Q: The target is the YokE-like PH domain-containing protein from Acidihalobacter aeolianus.

Target sequence: MAKQSGDDRFLTRRELKHLPELLLDDEQVISFASGIMDGNSWLIALTDMRIIFINKKFLWGMEFTSINLNQINAITGRTGIVMGAIAIEDGASTRTIKNVLKRCVNPFVQSANQALFALRQPRGA

Starting nanobody: EVQLVESGGGLVQPGGSLRLSCAASGRIFINNAMGWYRQAPGKGRELVAGINTQIGEIGYADSVKGRFTISRDNAKNTLYLQMNSLRPEDTAVYYCAFDYPGLDIYDEDDYEYWGQGTLVTVSS

Folding the sequences together gives this model.
């Protein structure tokens, strides 16, 4: 049985070839999710340092931005029958990514919460 | 940039076993999908098995379920396909595929990186 949201993934997939160039040398990508935010297709990448939002909405380039994990207040997920949403709160705003594949929502949110928890632990002990 | 190198193909008798390997090199993320596809002469390429390493999702084509086992050594970034009880219809070129969003292990169009393939021939 066929794809549920293939058109959005095509645009995001082409830009992923360049993701390693955006990362710091020691930065590790932990999880991915993709969906719709503000009418555009976005890929979100969770790393051990930040959440990176990646969008190709301009004809000659890729738009990206990020939110450091230490600035995130909460990450929550919702699931429907096929699709869900992920909401990411910093102190100033909430970003909600809709049309996320249902099976990707909880793994992303769990990984994000684990990364946030790791930031709050004292190092070494 | 990810590069994939398959090995382990060869000639084997029906009922025999082979183990394919796919070594991945380059910047490898924890959350990714890898898969094995095969293409028999005169046929389209079809999924054999896929794995997402972060969420533990594994899938098999119905034609190989119970006979083939996909696995991955995360320390070596190597994907394996253990093929048991081989049949003449398993004869094909086997390709390793990689996608680091890994959002859908079943969708061939999601896999961005592909190896050159390794030939498996099952014949008396």
């Amino acid at each position: 049985m066929a794809k549920q949201s293939g058109d959005d993934r095509f645009l995001t997939r082409r830009e992923l070839k360049h993701l390693p160039e955006l990362l710091l040398d020691d930065e590790q990508v932990i999880s991915f999710a993709s969906g719709i935010m503000d009418g555009n297709s976005w890929l979100i990448a969770l790393t051990d340092m930040r959440i990176i939002f990646i969008n190709k909405k301009f004809l000659w380039g890729m738009e990206f931005t990020s939110i450091n994990l230490n600035q995130i207040n909460a990450i929550t997920g919702r699931t429907g029958i096929v699709m869900g949403a992920i909401a990411i709160e910093d102190g100033a705003s909430t970003r909600t990514i809709k049309n996320v594949l249902k099976r990707c929502v909880n793994p992303f949110v769990q990984s994000a919460n684990q990364a946030l928890f790791a930031l709050r632990q004292p190092r070494g002990a | 940039e990810v590069q994939l190198v398959e090995s382990g193909g060869g000639l084997v008798q029906p009922g025999g076993s082979l183990r394919l390997s796919c070594a991945a090199s380059g910047r490898i993320f924890i959350n990714n999908a890898m898969g094995w596809y095969r293409q028999a002469p005169g046929k389209g390429r079809e999924l054999v098995a896929g794995i997402n390493t972060q969420i533990g999702e594994i899938g098999y084509a119905d034609s190989v379920k119970g006979r083939f086992t996909i696995s991955r050594d995360n320390a070596k970034n190597t994907l394996y396909l253990q093929m048991n009880s081989l049949r003449p219809e398993d004869t094909a070129v086997y390709y390793c595929a990689f996608d680091y969003p890994g959002l859908d292990i079943y969708d061939e169009d999601d896999y961005e990186y592909w190896g050159q393939g390794t030939l498996v021939t099952v014949s008396s």

A: All structures and outcomes here are computed rather than measured, with each effect judged by comparing predicted interfaces.

Q: Numbering each chain sequentially, what do P101Y, D109S and Y111W do in the binder's CDR3?

A: Predicted affinity is far higher, making this the best design so far. The starting nanobody has no reliable placement on the target, but this one does. Tyr101 rests against the target's Gln4, Thr12 and Phe32 and hydrogen-bonds to its Ser34 backbone. Ser109 hydrogen-bonds to target Arg9 and, through its own backbone, to Arg13, which Trp111 only grazes. The mutations arrive together, so none can take the credit alone.

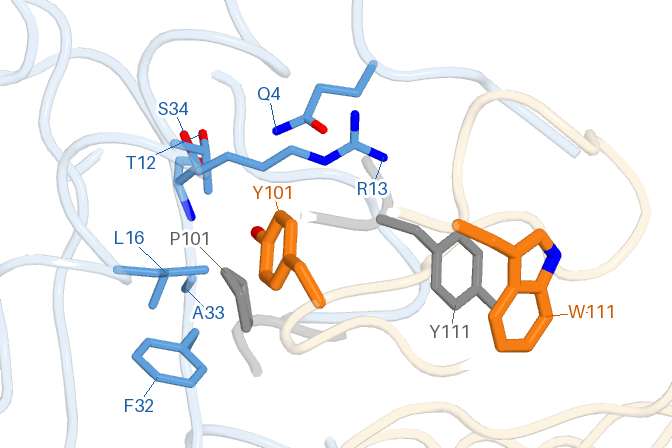
P101Y and Y111W near target Gln4, Thr12, Arg13 and Phe32, with old side chains gray, new ones orange and target residues blue. Here and below, any dashes link polar atoms that lie close in one sampled model; some don't hold up in repeat predictions, and the text doesn't count them.

Q: Building on that, what about N31H in CDR1 with D104K in CDR3?

A: That design ranks far worse, and its position on the target becomes uncertain. Asn31 normally hydrogen-bonds to the backbone of target Ile30, while Asp104 forms a salt bridge with target Lys3. A lysine there may be repelled, and histidine may not match asparagine's bonding geometry.

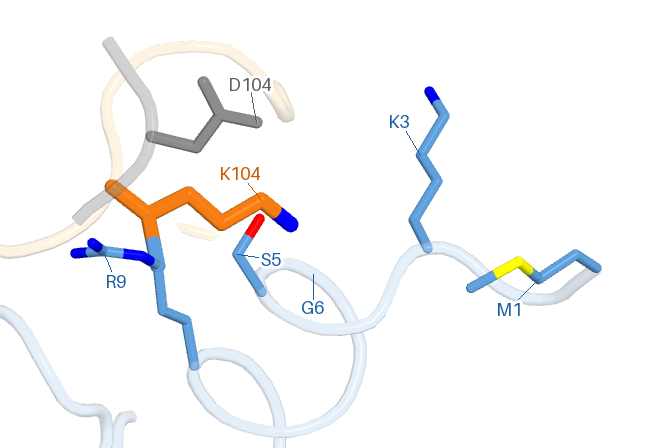
D104K beside target Lys3, Ser5 and Arg9.

Q: How does I30W in CDR1 fare alongside W111E?

A: It is predicted to bind much more weakly, with no dependable pose. In the best design so far, binder Ile30 lies against target Gln28 and shares a backbone hydrogen bond with Val29, while Trp111 just brushes target Arg13. Added bulk beside the paired backbones could be responsible, as could replacing an aromatic CDR3 residue with a charge.

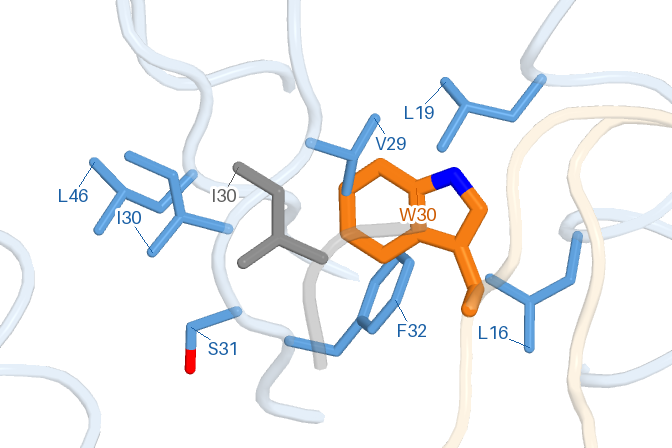
I30W laid onto the earlier design's pose, near target Val29, Ile30 and Phe32.

Q: And if I30W comes with E57Q in CDR2 and Y101W?

A: The modelled interface deteriorates. Trp30 keeps the backbone bond to target Val29 and adds contacts with Gln28 and Ile30, while position 57 makes no consistent contact either way. Trp101 retains target Phe32 but exchanges Gln4, Thr12 and Ser34 for Leu16. The binder's Arg27 and Phe29 gain contacts, yet its Asn31 hydrogen bond and Asp104 salt bridge disappear. Those losses may outweigh the gains.

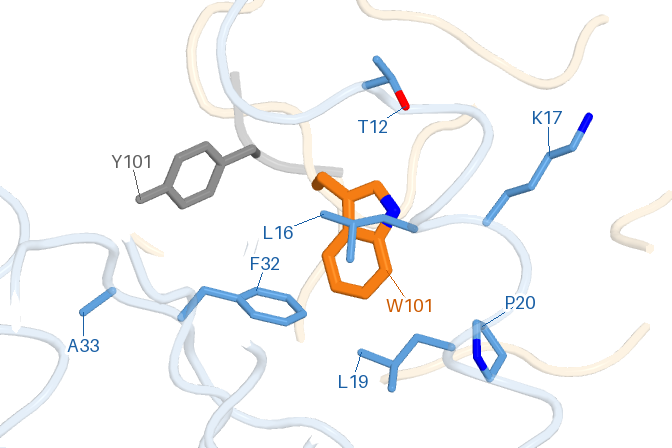
Y101W among target Thr12, Leu16 and Phe32.

Q: What happens with Y101I and D110S, both in CDR3?

A: Predicted affinity is lower. Ile101 sits against target Leu16 and Phe32, a reasonable match for a hydrophobic side chain, though tyrosine's hydrogen bond is gone. Ser110 keeps a backbone bond to target Arg13 but loses aspartate's salt bridge with Arg9. That is a plausible cost, despite new contacts from binder Arg27 to target Leu23 and Glu27.

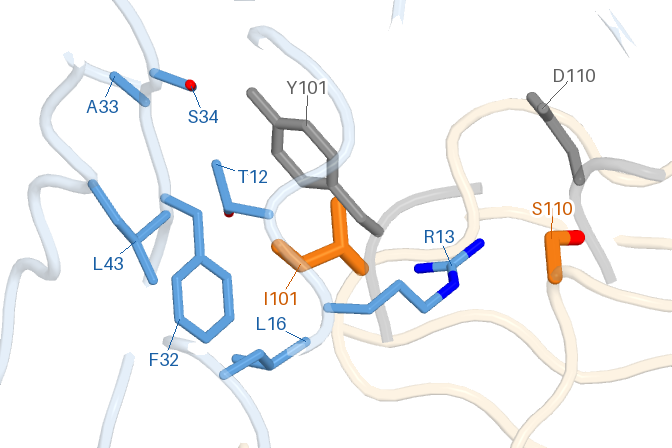
Y101I and D110S with target Arg13, Leu16 and Phe32.

Q: What about Y101L with S109E?

A: This pair ranks better and becomes the best design so far. Leu101 gives up tyrosine's polar contacts and settles against target Leu16 and Phe32. Glu109 turns serine's hydrogen bond with target Arg9 into a salt bridge and keeps the backbone bond to Arg13. Elsewhere, binder Gln54 gains a hydrogen bond to target Ser31, and binder Glu112 loses a salt bridge with target Lys17. Since isoleucine reaches the same partners as leucine, the added charge is a tempting explanation, but neither mutation is tested alone.

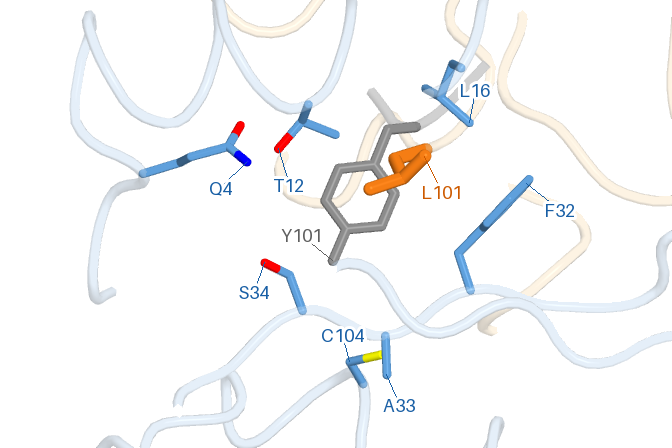
Y101L near target Thr12, Leu16 and Phe32.

Q: From there, what does D110A do by itself?

A: The modelled interface deteriorates sharply. Ala110 makes a backbone hydrogen bond to target Arg13, but its methyl group cannot replace the salt bridge with Arg9. Binder Glu112 regains target Lys17 without making up the difference. This suggests that position 110 needs a side chain able to bond with Arg9.

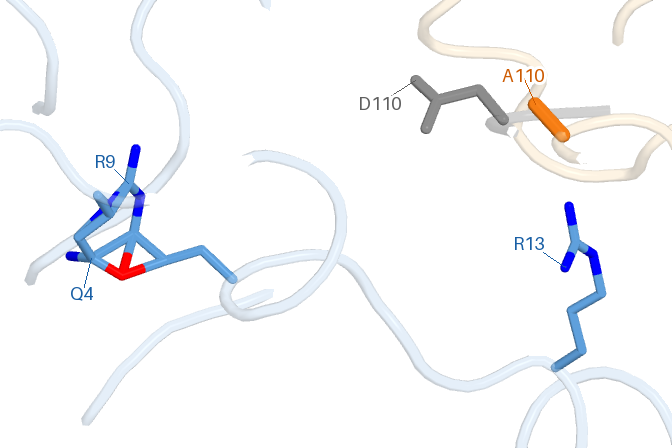
D110A beside target Gln4, Arg9 and Arg13.

Q: Suppose F29W in CDR1 is paired with E109P?

A: Predicted affinity is far lower, and no convincing complex emerges. Phe29 normally occupies a hydrophobic patch formed by target Leu19, Val29 and Phe32, where tryptophan may be too large. Proline removes Glu109's charge pairing with target Arg9 and constrains a backbone that bonds to Arg13. Either mutation could be to blame.

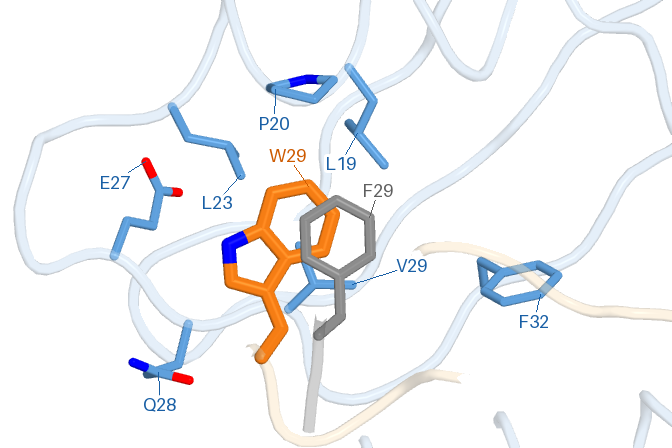
F29W with target Leu19, Val29 and Phe32.

Q: And F29Y alone?

A: The nanobody is predicted to bind more tightly, so this is now the best design so far. Tyr29 covers the same target residues as phenylalanine: Leu19, Val29 and Phe32. Binder Ile30 now touches the target's Ile30, while binder Gln54 loses its hydrogen bond to target Ser31. The gain belongs to this mutation, but the new hydroxyl has no evident bonding partner, so the contacts do not fully explain it.

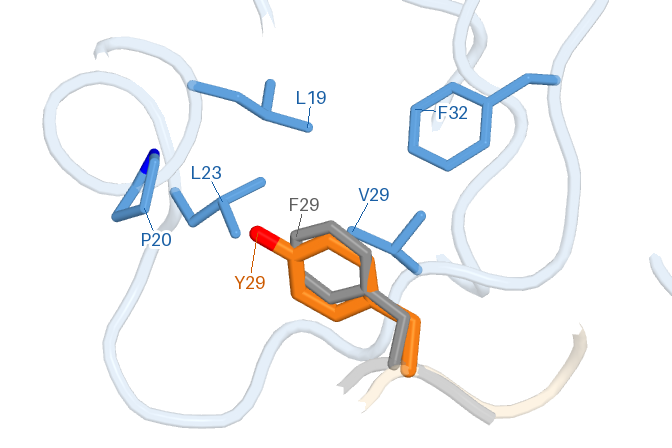
F29Y near target Leu19, Pro20, Val29 and Phe32.

Q: With Tyr29 in place, what comes of L103F and D110N in CDR3?

A: The design ranks about the same, and neither mutation is kept. Leu103 contacts the target's Gln4 and Leu101. Phenylalanine trades Gln4 for target Phe32 and Cys104, keeping the backbone bond to Arg103, and binder Ile55 also reaches Cys104. Asn110 hydrogen-bonds to target Arg9 in place of the salt bridge. A neutral partner may be enough for Arg9, or the new packing may offset a loss.

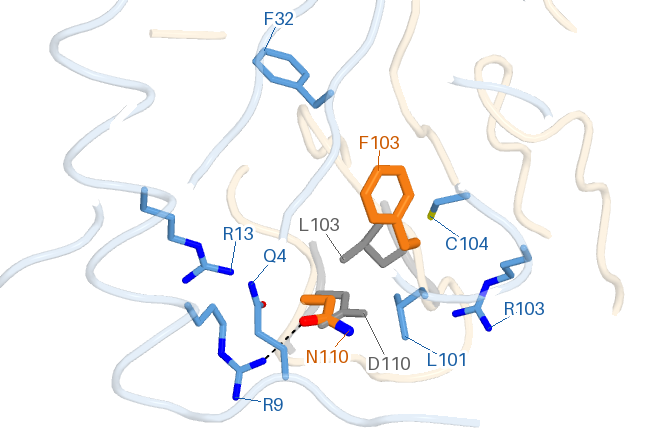
L103F and D110N among target Arg9, Phe32, Leu101 and Cys104.

Q: How about Y29H together with I55V in CDR2?

A: It ranks far worse and cannot be placed reliably. Histidine is smaller and more polar than tyrosine, probably a poorer match for target Leu19, Val29 and Phe32. Valine also shortens the side chain that leans on target Arg103, so the cause remains open.

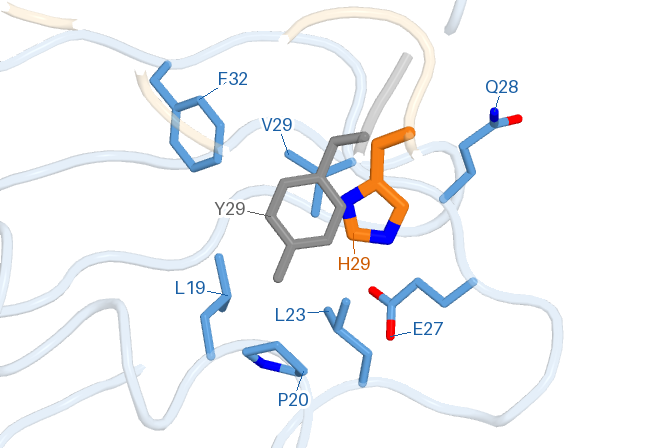
Y29H beside target Leu19, Val29 and Phe32.

Q: What is the effect of L103D with E112G, in CDR3?

A: This design is predicted to bind far more weakly. Asp103 still touches the target's Leu101 and keeps its backbone bond to Arg103, but it loses Gln4 and puts a charge against a hydrophobic side chain. Gly112 hardly reaches target Arg13, where glutamate supplies both packing and a salt bridge. Both changes look costly.

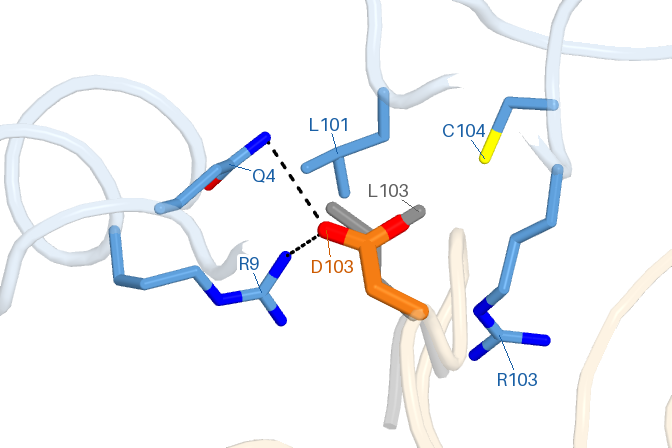
L103D near target Gln4, Leu101 and Arg103.

Q: What if two glutamates become aspartates, with E109D and E112D?

A: Predicted affinity is much lower, although the charge is unchanged. Asp112 preserves the packing and salt bridge with target Arg13. Asp109, however, has only a backbone bond to target Arg9, losing its salt bridge there and its bond to Arg13. Binder Asp107 loses its salt bridge with Arg9 too. The contacts suggest that side-chain reach matters, particularly at 109.

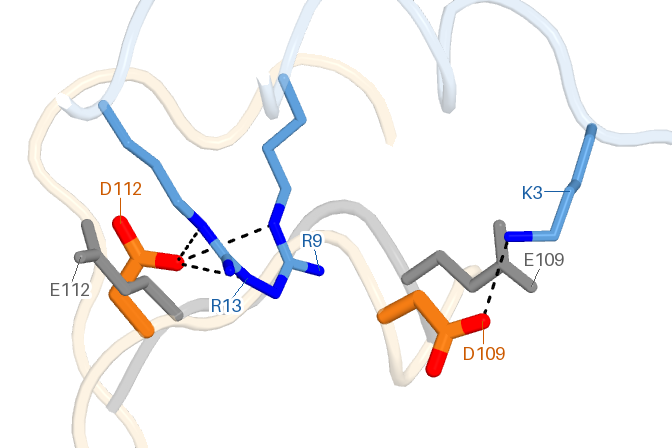
E109D and E112D with target Lys3, Arg9 and Arg13.

Q: What does Q54H do in CDR2?

A: The modelled interface is about as good as before, so Gln54 stays. Glutamine lies against target Ser31 and hydrogen-bonds to the Phe32 backbone. Histidine keeps the Ser31 contact and bonds to that serine instead, while binder Ile55 picks up target Cys104. One polar contact seems to substitute for another.

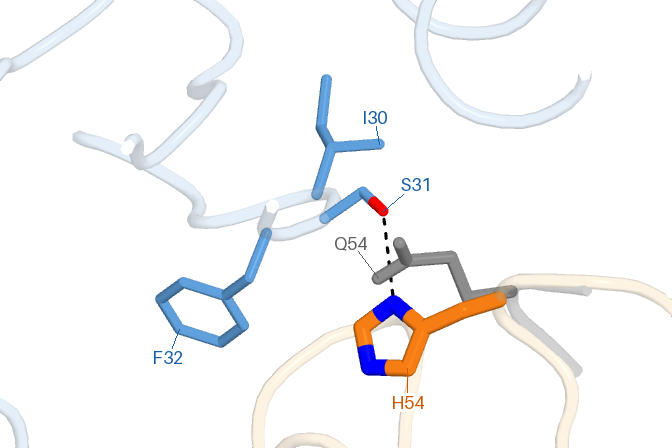
Q54H beside target Ile30, Ser31 and Phe32.

Q: And Q54Y combined with E109T?

A: That combination ranks far worse, leaving no trustworthy pose. Tyrosine may be too bulky for glutamine's place beside target Ser31 and Phe32. Threonine is short and neutral, so it cannot reproduce Glu109's salt bridge with target Arg9. Their effects cannot be separated here.

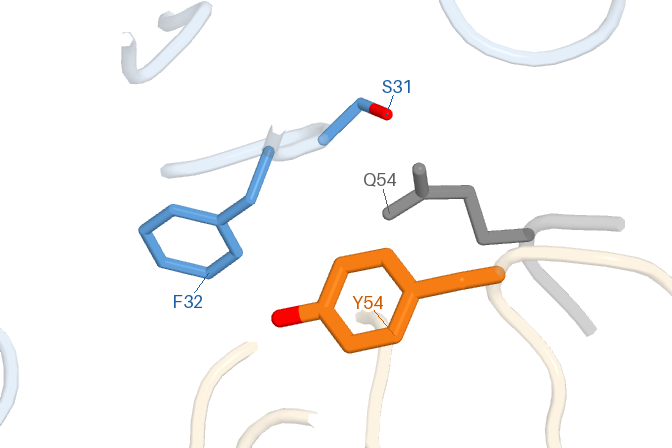
Q54Y with target Ser31 and Phe32.

Q: Where do Y29E and E112R lead?

A: Binding is predicted to be much weaker, and the complex has no well-defined arrangement. Glu29 would bring a charge to the target's hydrophobic Leu19, Val29 and Phe32. Arg112 would face target Arg13 with a like charge in place of a salt bridge. Both are plausible mismatches.

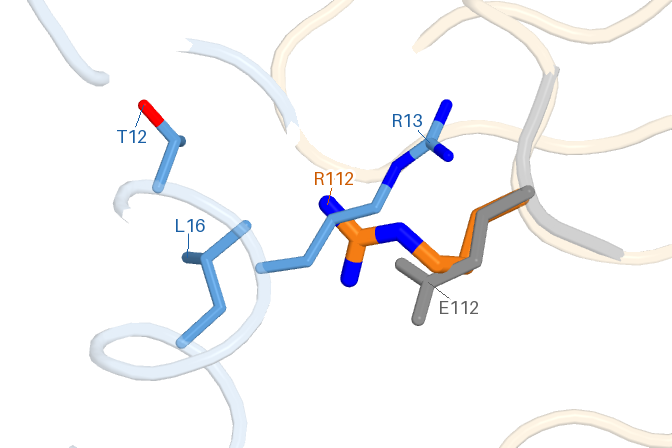
E112R laid onto the earlier design's pose, near target Thr12, Arg13 and Leu16.

Q: What about D99A in CDR3?

A: Predicted affinity is far lower, and the nanobody's placement becomes unreliable. Asp99 makes only glancing contact with target Arg13, so the interface contacts do not explain this. It may help hold CDR3 in shape.

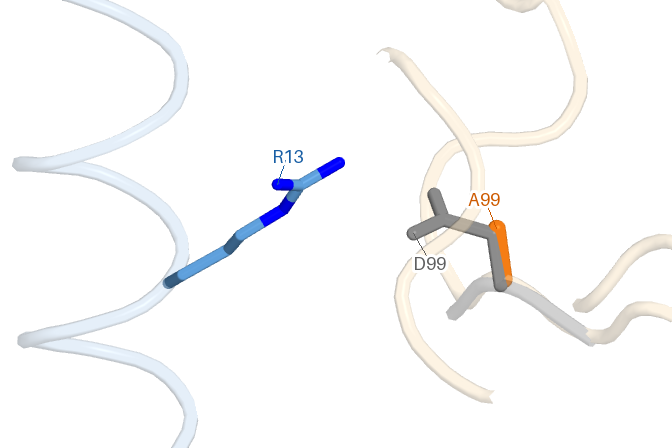
D99A laid onto the earlier design's pose, beside target Arg13.

Q: Which design is best overall?

A: It is the one carrying F29Y, P101L, D109E and Y111W relative to the start. It ranks far better than the starting nanobody, and its interface is predicted with confidence.

Final sequence: EVQLVESGGGLVQPGGSLRLSCAASGRIYINNAMGWYRQAPGKGRELVAGINTQIGEIGYADSVKGRFTISRDNAKNTLYLQMNSLRPEDTAVYYCAFDYLGLDIYDEEDWEYWGQGTLVTVSS

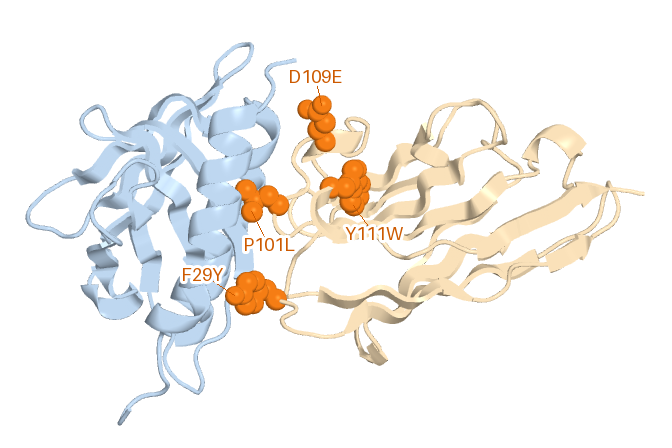
The whole final complex, with the target pale blue, the binder pale orange and side chains that differ from the start as orange spheres.

Q: What does this target want from a binder?

A: The predictions favor an acidic CDR3 facing the target's helical arginines. The binder's Asp107, Glu109 and Asp110 pair with Arg9, and its Glu112 pairs with Arg13. Glutamate's reach appears useful at 109, while 110 seems to need a side chain that can bond to Arg9.

They also favor hydrophobic cover around target Phe32. Tyrosine is the preferred ring at binder position 29, against target Leu19 and Val29. The binder's Tyr100 and Leu101 cover target Leu16, and leucine, or perhaps phenylalanine, suits binder position 103 beside the target's Leu101. Along the target's Val29 to Phe32 stretch, the binder's Ile30 backbone, Asn31 and Gln54 supply hydrogen bonds, with histidine an even exchange at 54.

The predictions argue against alanine at binder positions 99 or 110, even though Asp99 scarcely meets the target. Less certainly, because these mutations come in combinations, they disfavor shortening or reversing the CDR3 acids, putting charges on the hydrophobic patches, and placing tryptophan at 29 or 30.